Target, a nuclear transport factor 2 family protein from Actinomycetes: MPAHGGFAPAPEDVEEVLAWFARYDALAVARDIEAMADQAMFPVNEVTDGQAETCDRERFVAQMTQELGGAGDIAMESARTPHFINENLVFVVTDATITAAGHSQQVRYGDLLVRCGGEWKFQTMVQGGWGES

Starting binder, an antibody Fv: VH: QVQLVQSGAEVKKPGASVKVSCKASGFNFMNYKINWMRQAPGQGLEWMGWIRTLLVYPKYADKFQGRVTFTLDTSISTAYMELSRLRSDDTAVYYCARSRNDSYYLDYWGQGTLVTVSS VL: DVVMTQSPLSLPVTLGQPASISCRSSQSVLDSSGYNQLHWYLQKPGQSPQLLIYKASNRFSGVPDRFSGSGSGTDFTLKISRVEAEDVGVYYCMQSLELPYTFGQGTKLEIK

A model of the two together, with the target as the first chain:
Amino acid sequence: MPAHGGFAPAPEDVEEVLAWFARYDALAVARDIEAMADQAMFPVNEVTDGQAETCDRERFVAQMTQELGGAGDIAMESARTPHFINENLVFVVTDATITAAGHSQQVRYGDLLVRCGGEWKFQTMVQGGWGES
Amino acid sequence: QVQLVQSGAEVKKPGASVKVSCKASGFNFMNYKINWMRQAPGQGLEWMGWIRTLLVYPKYADKFQGRVTFTLDTSISTAYMELSRLRSDDTAVYYCARSRNDSYYLDYWGQGTLVTVSS
Amino acid sequence: DVVMTQSPLSLPVTLGQPASISCRSSQSVLDSSGYNQLHWYLQKPGQSPQLLIYKASNRFSGVPDRFSGSGSGTDFTLKISRVEAEDVGVYYCMQSLELPYTFGQGTKLEIK
């Protein structure tokens, strides 16, 4: 039985979210930054330890261009765990291994997706651990 | 605690190269950029560039492009700055500092490394 | 490059009195999301710089509340409500909206 709200996702609901992320990852690997931005509902919340800011499309594109623009080949392996709040809201925890320049590193982050006009879009991006031990 | 500890002072002749290290501790190295600045004696601060630790991706200020190289040894959480073809006006204290991904301000700084270039 | 211009360059202040430092940028440092990418640092004698204020008005952890920042776009001010002996040093503004990141020339605060 669902614990709250009465929604229990079907396997198709989970598969849809995972497929959505697979497409988004492909955009990031291809460095198709405008297409990545199309996957967000702006303004996006960017949340970290003790801080939150909003990000519009122009800032998102500028940040992604700076972060991805000169990097060499990137490989990413991900495991994602969706946590549906209801049929229109899902929080997804990602555990990923990113390989760049011969170095592999593990990251964990979260995303809130909202269904907007029948499509999933990022609304909140969560990444912790900036310098705290 | 968050710390950036730099290598010791260097004396070099014109035309040589210098490599300064910056060892990080107390934070997740891969979530930050390591920035490099310098300060000539009695002068202000000058940004030289940064390196993105996760992607091992450097960005150089145009003034230093072709003379400076940023590298990492992620196994020991250490960043390096190498400046080549040194001139007397490269005499300065060189600083490393970390910046957050989304805000680009320099929150914790190393203690500085004096590099003296004299003939 | 974005030119950051500080005034005054030398600021003698009587202990316990207020101080005010101006920083002007040659172009707006307000990003499209409404955040000013303008930061203030203090370099005490013989030390490396330390962050005081980020994004125009946010005090960094551990910075006393006598320090405050204000302004937007191209004009910014750092204020110290009551100067203490430990506030002596050179104050720098820095913009991080456009590469290369650039600093002001510095303002040397001294107790007279």

The site spans a helical stretch of the target from E58 to L68, a strand carrying E53 and T54, further strands carrying I98, Q105 and V107, and nearby loops. HC and LC mark the binder's heavy and light chains, and residues without either prefix belong to the target. Numbering is sequential along each chain. All structures and binding effects here are computed, not measured in a laboratory.

## Trial 1: LC Y35M

LC Y35 rests against target E53 and hydrogen-bonds to the backbone of T54. If LC Y35M were built, would it bind better than the starting design, our running best?

Prediction: Probably not; it would fall short. The variant cannot be placed reliably on the target, so its contacts are unknown. Methionine lacks both the ring and the hydroxyl, and either loss may matter.

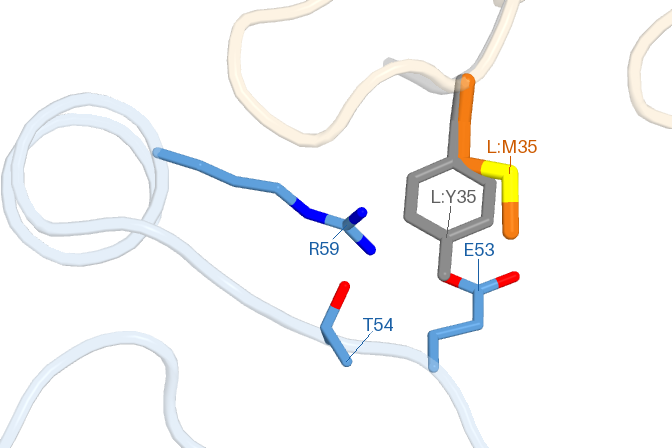
LC Y35M is laid onto the earlier pose, with the old side chain in gray, the new one in orange, and target E53, T54 and R59 in blue. Throughout, dashed lines are the polar contacts of just the one model drawn; the discussion ignores those that don't recur across predictions.

## Trial 2: HC D102F

HC D102, in CDR-H3, sits near the like-charged target E46, and its backbone hydrogen-bonds to R59. Which way does affinity move with HC D102F?

Prediction: Sharply upward, and the mutation is carried forward. Phenylalanine nestles against target Q63, M64, E67 and Q127. Its backbone, HC R52 and HC Y104 each gain a hydrogen bond with E67, while HC N31 loses one with Q127. Removing a repulsion and covering more surface probably both contribute.

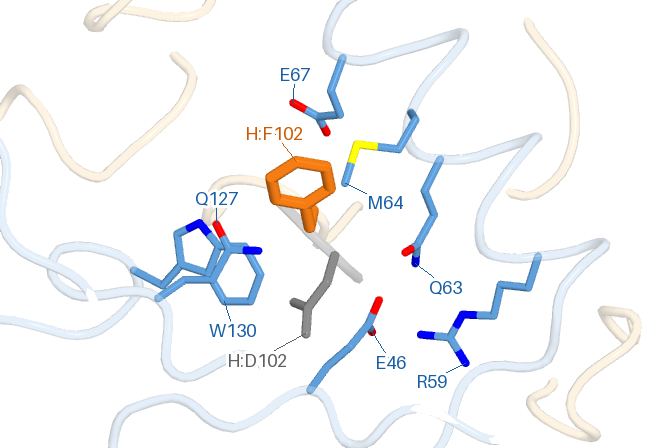
HC D102F is shown with target E46, R59, Q63, M64, E67 and Q127.

## Trial 3: HC R100K

In the new running best, HC R100 only grazes target T48 and D49. Would you expect HC R100K to help the binder engage?

Prediction: No, engagement seems unaffected, so arginine stays. Lysine just brushes D49. One long, positive side chain can apparently stand in for another at this loose contact.

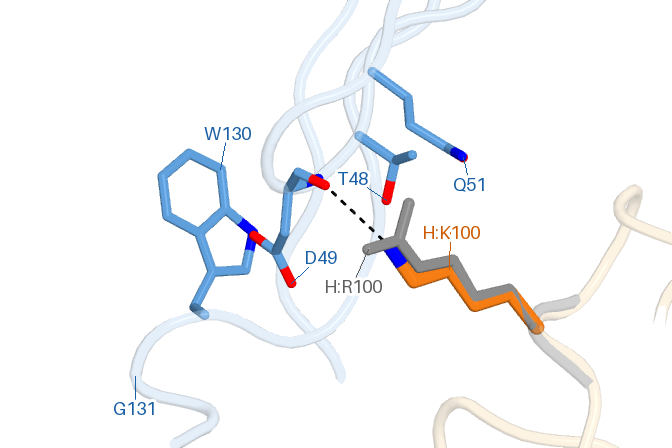
HC R100K is shown with target T48, D49, Q51 and W130.

## Trial 4: HC Y104I

HC Y104 lies against target Q63 and hydrogen-bonds to E67. What does HC Y104I do to the strength of the complex?

Prediction: It weakens it. Isoleucine finds no lasting contact, HC R52 and HC F102 each lose a hydrogen bond with E67, and LC L99 leaves Q66. The tyrosine seems to support a wider network around the target helix.

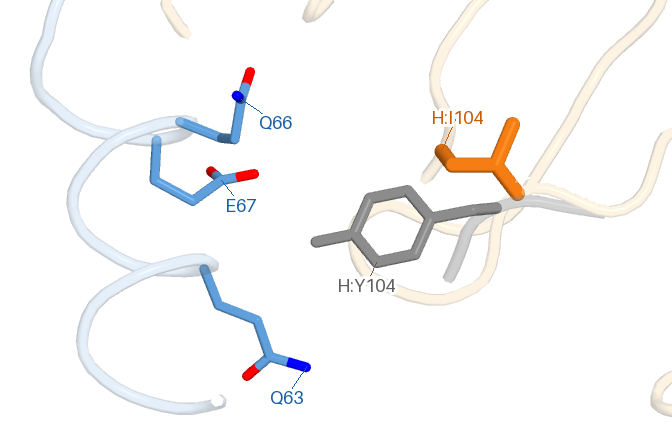
HC Y104I is shown with target Q63, Q66 and E67.

## Trial 5: HC F102R

HC F102 contacts target Q63, M64, E67 and Q127. Would an HC F102R variant bind better than the running best?

Prediction: Probably not; it would bind less well. Arginine forms salt bridges with E46 and E67 and touches Q63 and W130, but the M64 contact goes, as does the bond from HC Y104 to E67. Despite the nearby acids, this spot appears to value an aromatic ring above a complementary charge.

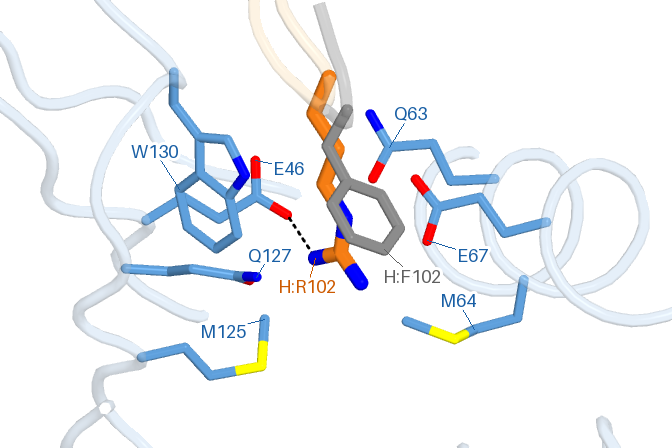
HC F102R is shown with target E46, Q63, M64, E67 and W130.

## Trial 6: LC L99N

LC L99, in CDR-L3, leans on target Q66. In which direction does LC L99N move the affinity?

Prediction: Upward, and it joins HC D102F in the running best. Asparagine has no stable target contact in this model, although HC L55 now reaches L68 and HC Y104 settles against E67. The benefit may be indirect, since the new residue's own contacts do not explain it.

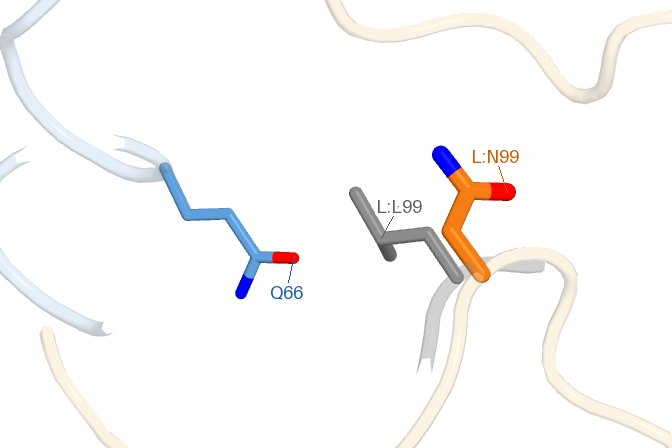
LC L99N is shown with target Q66.

## Trial 7: HC R100S

HC R100 now skims target T48, D49 and the stretch from G128 to S133. Should HC R100S help the binder engage?

Prediction: No, it should hinder engagement. Serine hydrogen-bonds to Q51, but the binder shifts. Some contacts form elsewhere, while HC K33 and HC R52 each lose a contact with E67 and HC Y57 loses its bond to G70. Since lysine is tolerated, length or positive charge may help hold the pose.

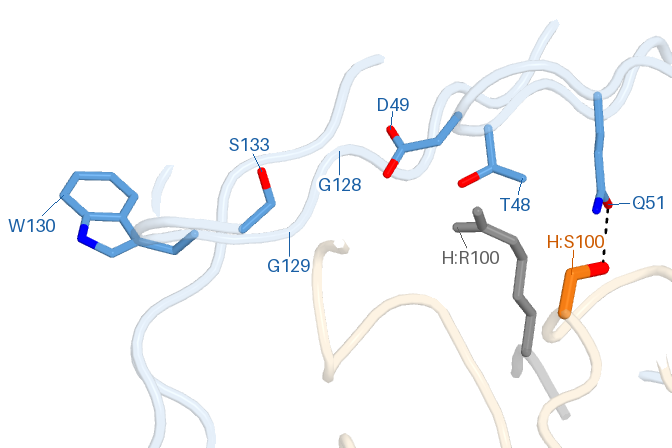
HC R100S is shown with target T48, D49, Q51 and W130.

## Trial 8: LC Y35N

LC Y35 still meets target E53 and the backbone of T54. How does LC Y35N affect the strength of the complex?

Prediction: It weakens it greatly, and no dependable binding arrangement emerges. Asparagine can form hydrogen bonds, but it is probably too short to replace the tyrosine's bond and too small to cover E53.

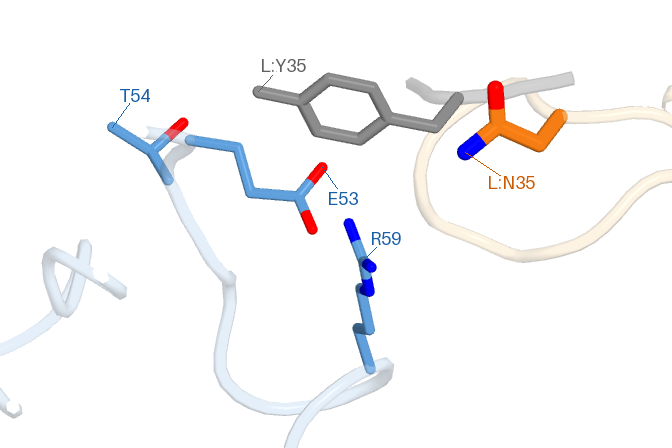
LC Y35N is shown with target E53, T54 and R59.

## Trial 9: HC L54Y

HC L54, in CDR-H2, fits against target I98, Q105 and V107. If HC L54Y were built, would it beat the running best?

Prediction: Probably not; it would fall far short. Tyrosine keeps I98 and V107 but leaves Q105. Despite gains elsewhere, HC L55 parts from L68, HC V56 parts from A101, and HC F102 loses its backbone bond to E67. The larger ring may push its loop out of position.

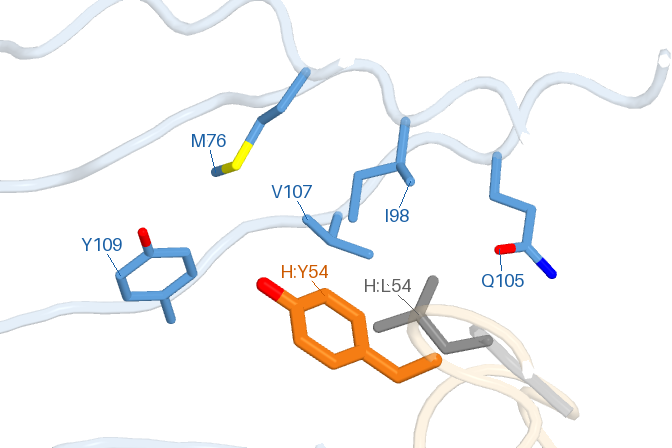
HC L54Y is shown with target I98, Q105 and V107.

## Trial 10: LC D31Y

LC D31, in CDR-L1, forms a salt bridge with target R59. Where does affinity go with LC D31Y?

Prediction: Steeply downward. The modelled complex is too uncertain for its contacts to be read. A neutral tyrosine cannot keep the salt bridge, a likely cause, and its bulk may add to the cost.

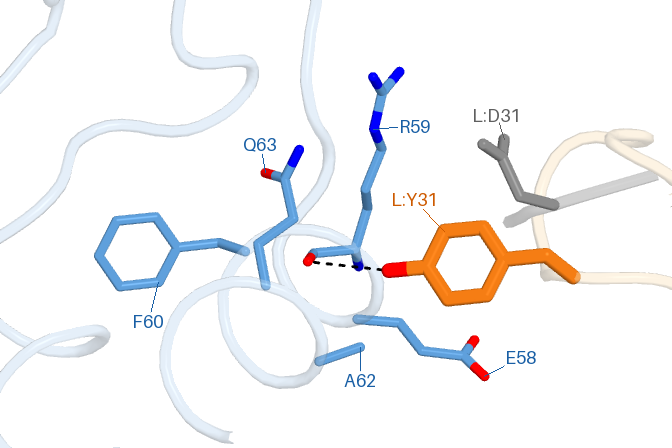
LC D31Y is shown with target E58, R59 and Q63.

## Trial 11: HC N101S

HC N101 makes only glancing contact with target E67. Would you expect HC N101S to aid engagement?

Prediction: No, it should hinder it. Serine touches E67 just as lightly, but HC R52, HC F102 and HC Y104 each lose a hydrogen bond with that glutamate. The asparagine may shape CDR-H3 so that its neighbours can reach the target.

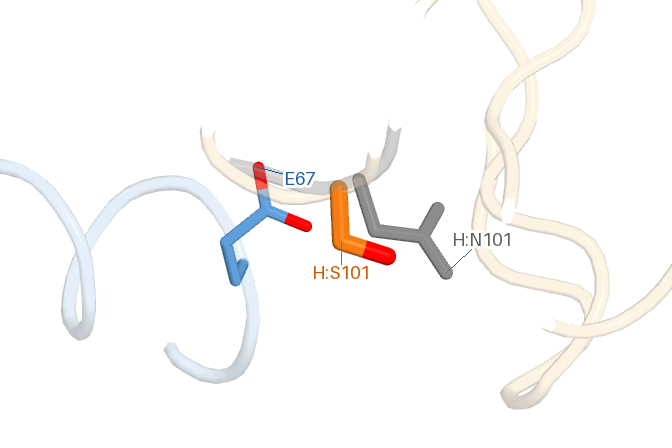
HC N101S is shown with target E67.

## Trial 12: HC Y57I

HC Y57 lies across target E67, G70 and A71 and hydrogen-bonds to the G70 backbone. What does HC Y57I do to the complex?

Prediction: It weakens it. Isoleucine touches L68 and A71 but makes no bond to G70, and HC Y104 no longer presses against E67. Nonpolar contact alone seems a poor substitute for tyrosine where the target offers a backbone partner.

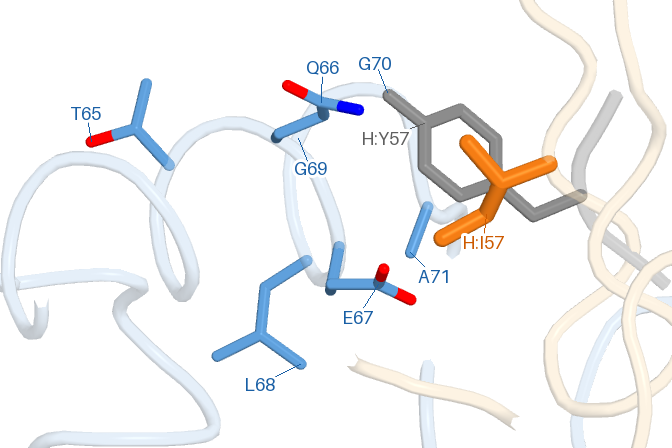
HC Y57I is shown with target E67, L68, G70 and A71.

## Trial 13: HC N31G

HC N31, in CDR-H1, now hydrogen-bonds to the backbone of target G128. Would an HC N31G variant outdo the running best?

Prediction: Probably not; they would be about even, so asparagine stays. Glycine faintly contacts G129 and W130, and HC L55 slips off L68. The bond to G128 apparently contributes little.

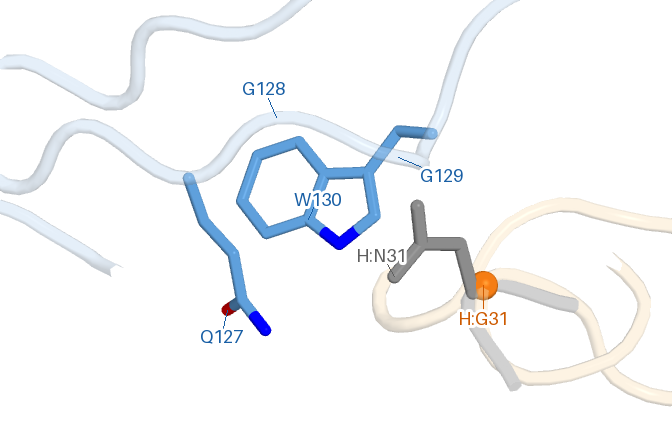
HC N31G is shown with target Q127, G128, G129 and W130.

## Trial 14: LC S33T

LC S33 hydrogen-bonds to both the side chain and the backbone of target D56 and sits against R59. Which way does LC S33T move the affinity?

Prediction: Far downward, with no trustworthy placement on the target. Threonine keeps the hydroxyl, so the added methyl group is the likely trouble. It may crowd the site or turn the hydroxyl away from D56.

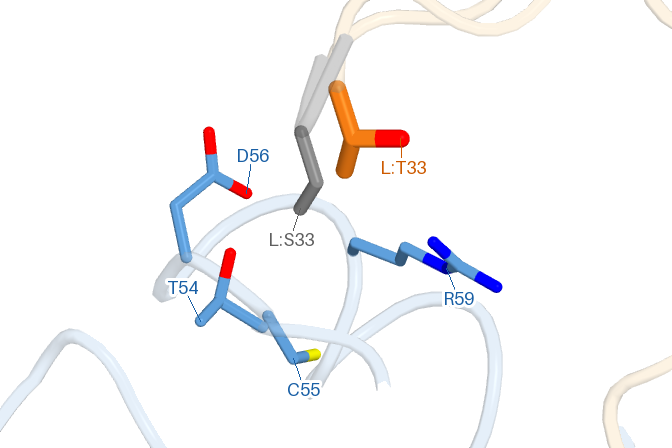
LC S33T is shown with target T54, C55, D56 and R59.

## Trial 15: LC Y35D

LC Y35 covers target E53 and bonds to the T54 backbone. Should LC Y35D help the binder engage?

Prediction: No, it should hinder engagement severely. No reliable pose emerges. Aspartate may repel E53, but methionine and asparagine also fall short, so the shared cause is probably the loss of tyrosine's ring and far-reaching hydroxyl.

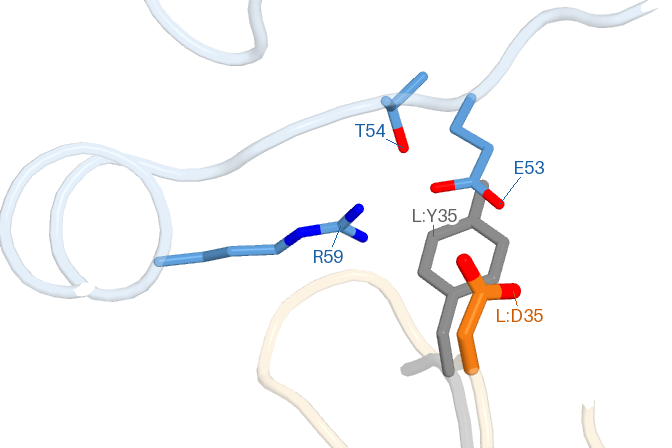
LC Y35D is laid onto the earlier pose beside target E53, T54 and R59.

## Trial 16: HC M30V

HC M30, in CDR-H1, rests on target Q105. What does HC M30V do to the strength of the complex?

Prediction: It strengthens it greatly, and the mutation is carried forward. Valine meets both Q105 and V107. The HC T53 backbone bonds to Q105 as the HC L54 side chain leaves it, framework residue HC T74 reaches H103, and HC R100 forms a salt bridge with D49. The compact side chain may let the heavy chain sit closer to the target strands.

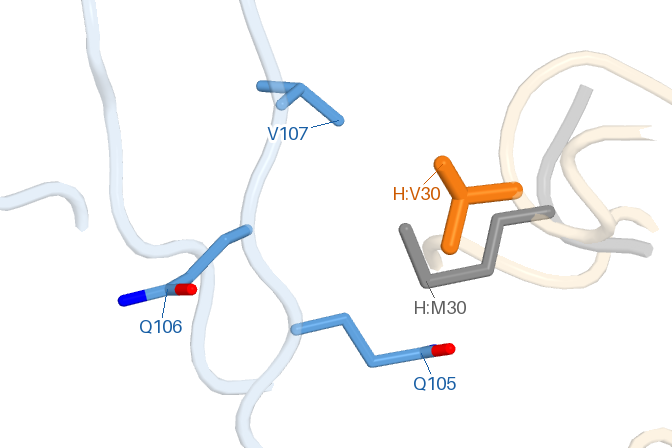
HC M30V is shown with target Q105, Q106 and V107.

## Trial 17: HC R100M

HC R100 now lies against target T48, hydrogen-bonds to it and pairs with D49. If HC R100M were built, would it beat the running best?

Prediction: Probably not; it would fall short. Methionine still touches T48 but makes neither polar interaction, and HC Y104 eases away from E67. With lysine about even and both neutral replacements worse, positive charge seems to matter more than length alone.

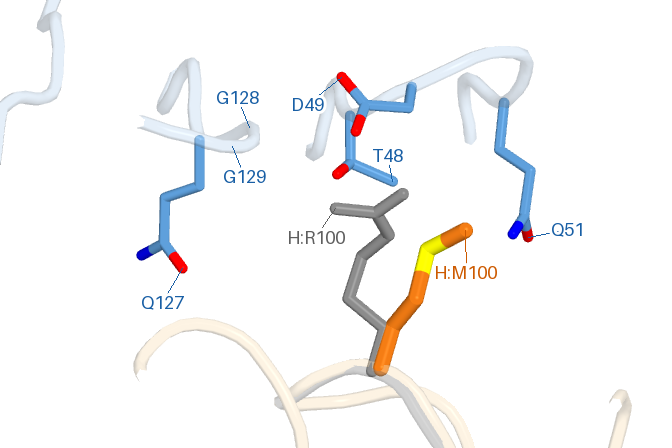
HC R100M is shown with target T48, D49 and Q51.

## What the predictions favor

The best design of the series combines HC M30V, HC D102F and LC L99N, and is predicted to bind far better than the start.

Its sequence: VH: QVQLVQSGAEVKKPGASVKVSCKASGFNFVNYKINWMRQAPGQGLEWMGWIRTLLVYPKYADKFQGRVTFTLDTSISTAYMELSRLRSDDTAVYYCARSRNFSYYLDYWGQGTLVTVSS VL: DVVMTQSPLSLPVTLGQPASISCRSSQSVLDSSGYNQLHWYLQKPGQSPQLLIYKASNRFSGVPDRFSGSGSGTDFTLKISRVEAEDVGVYYCMQSLENPYTFGQGTKLEIK

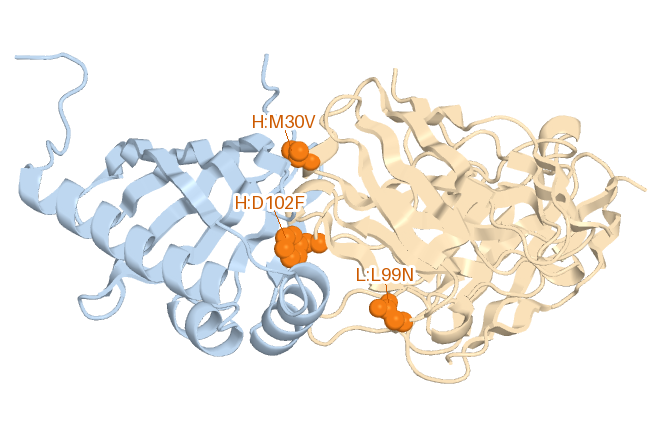
The whole final complex is shown with the target in pale blue, the binder in pale orange, and the side chains that differ from the start as orange spheres.

So what does this target want? Along its helix, the predictions favor an aromatic ring at HC 102, against Q63 and M64, with HC K33, HC R52 and HC Y104 supplying charge and hydrogen bonds to E67 and HC Y57 bonding to G70. Over I98, Q105 and V107, they favor modest, branched nonpolar side chains: valine at HC 30 and leucine at HC 54. Near D49, they favor a positive charge at HC 100.

On the light chain, they favor acidic LC D31 opposite R59, small LC S33 with its hydroxyl at D56, and aromatic LC Y35 over E53. Asparagine is preferred at HC 101 and LC 99, perhaps for indirect reasons, though LC N99 does bond to Q66 in the final model.

The changes to avoid, by these predictions, are added bulk at HC 54 or LC 33, a charge at HC 102, loss of charge at LC 31 or HC 100, and smaller side chains in place of the tyrosines at LC 35, HC 57 and HC 104.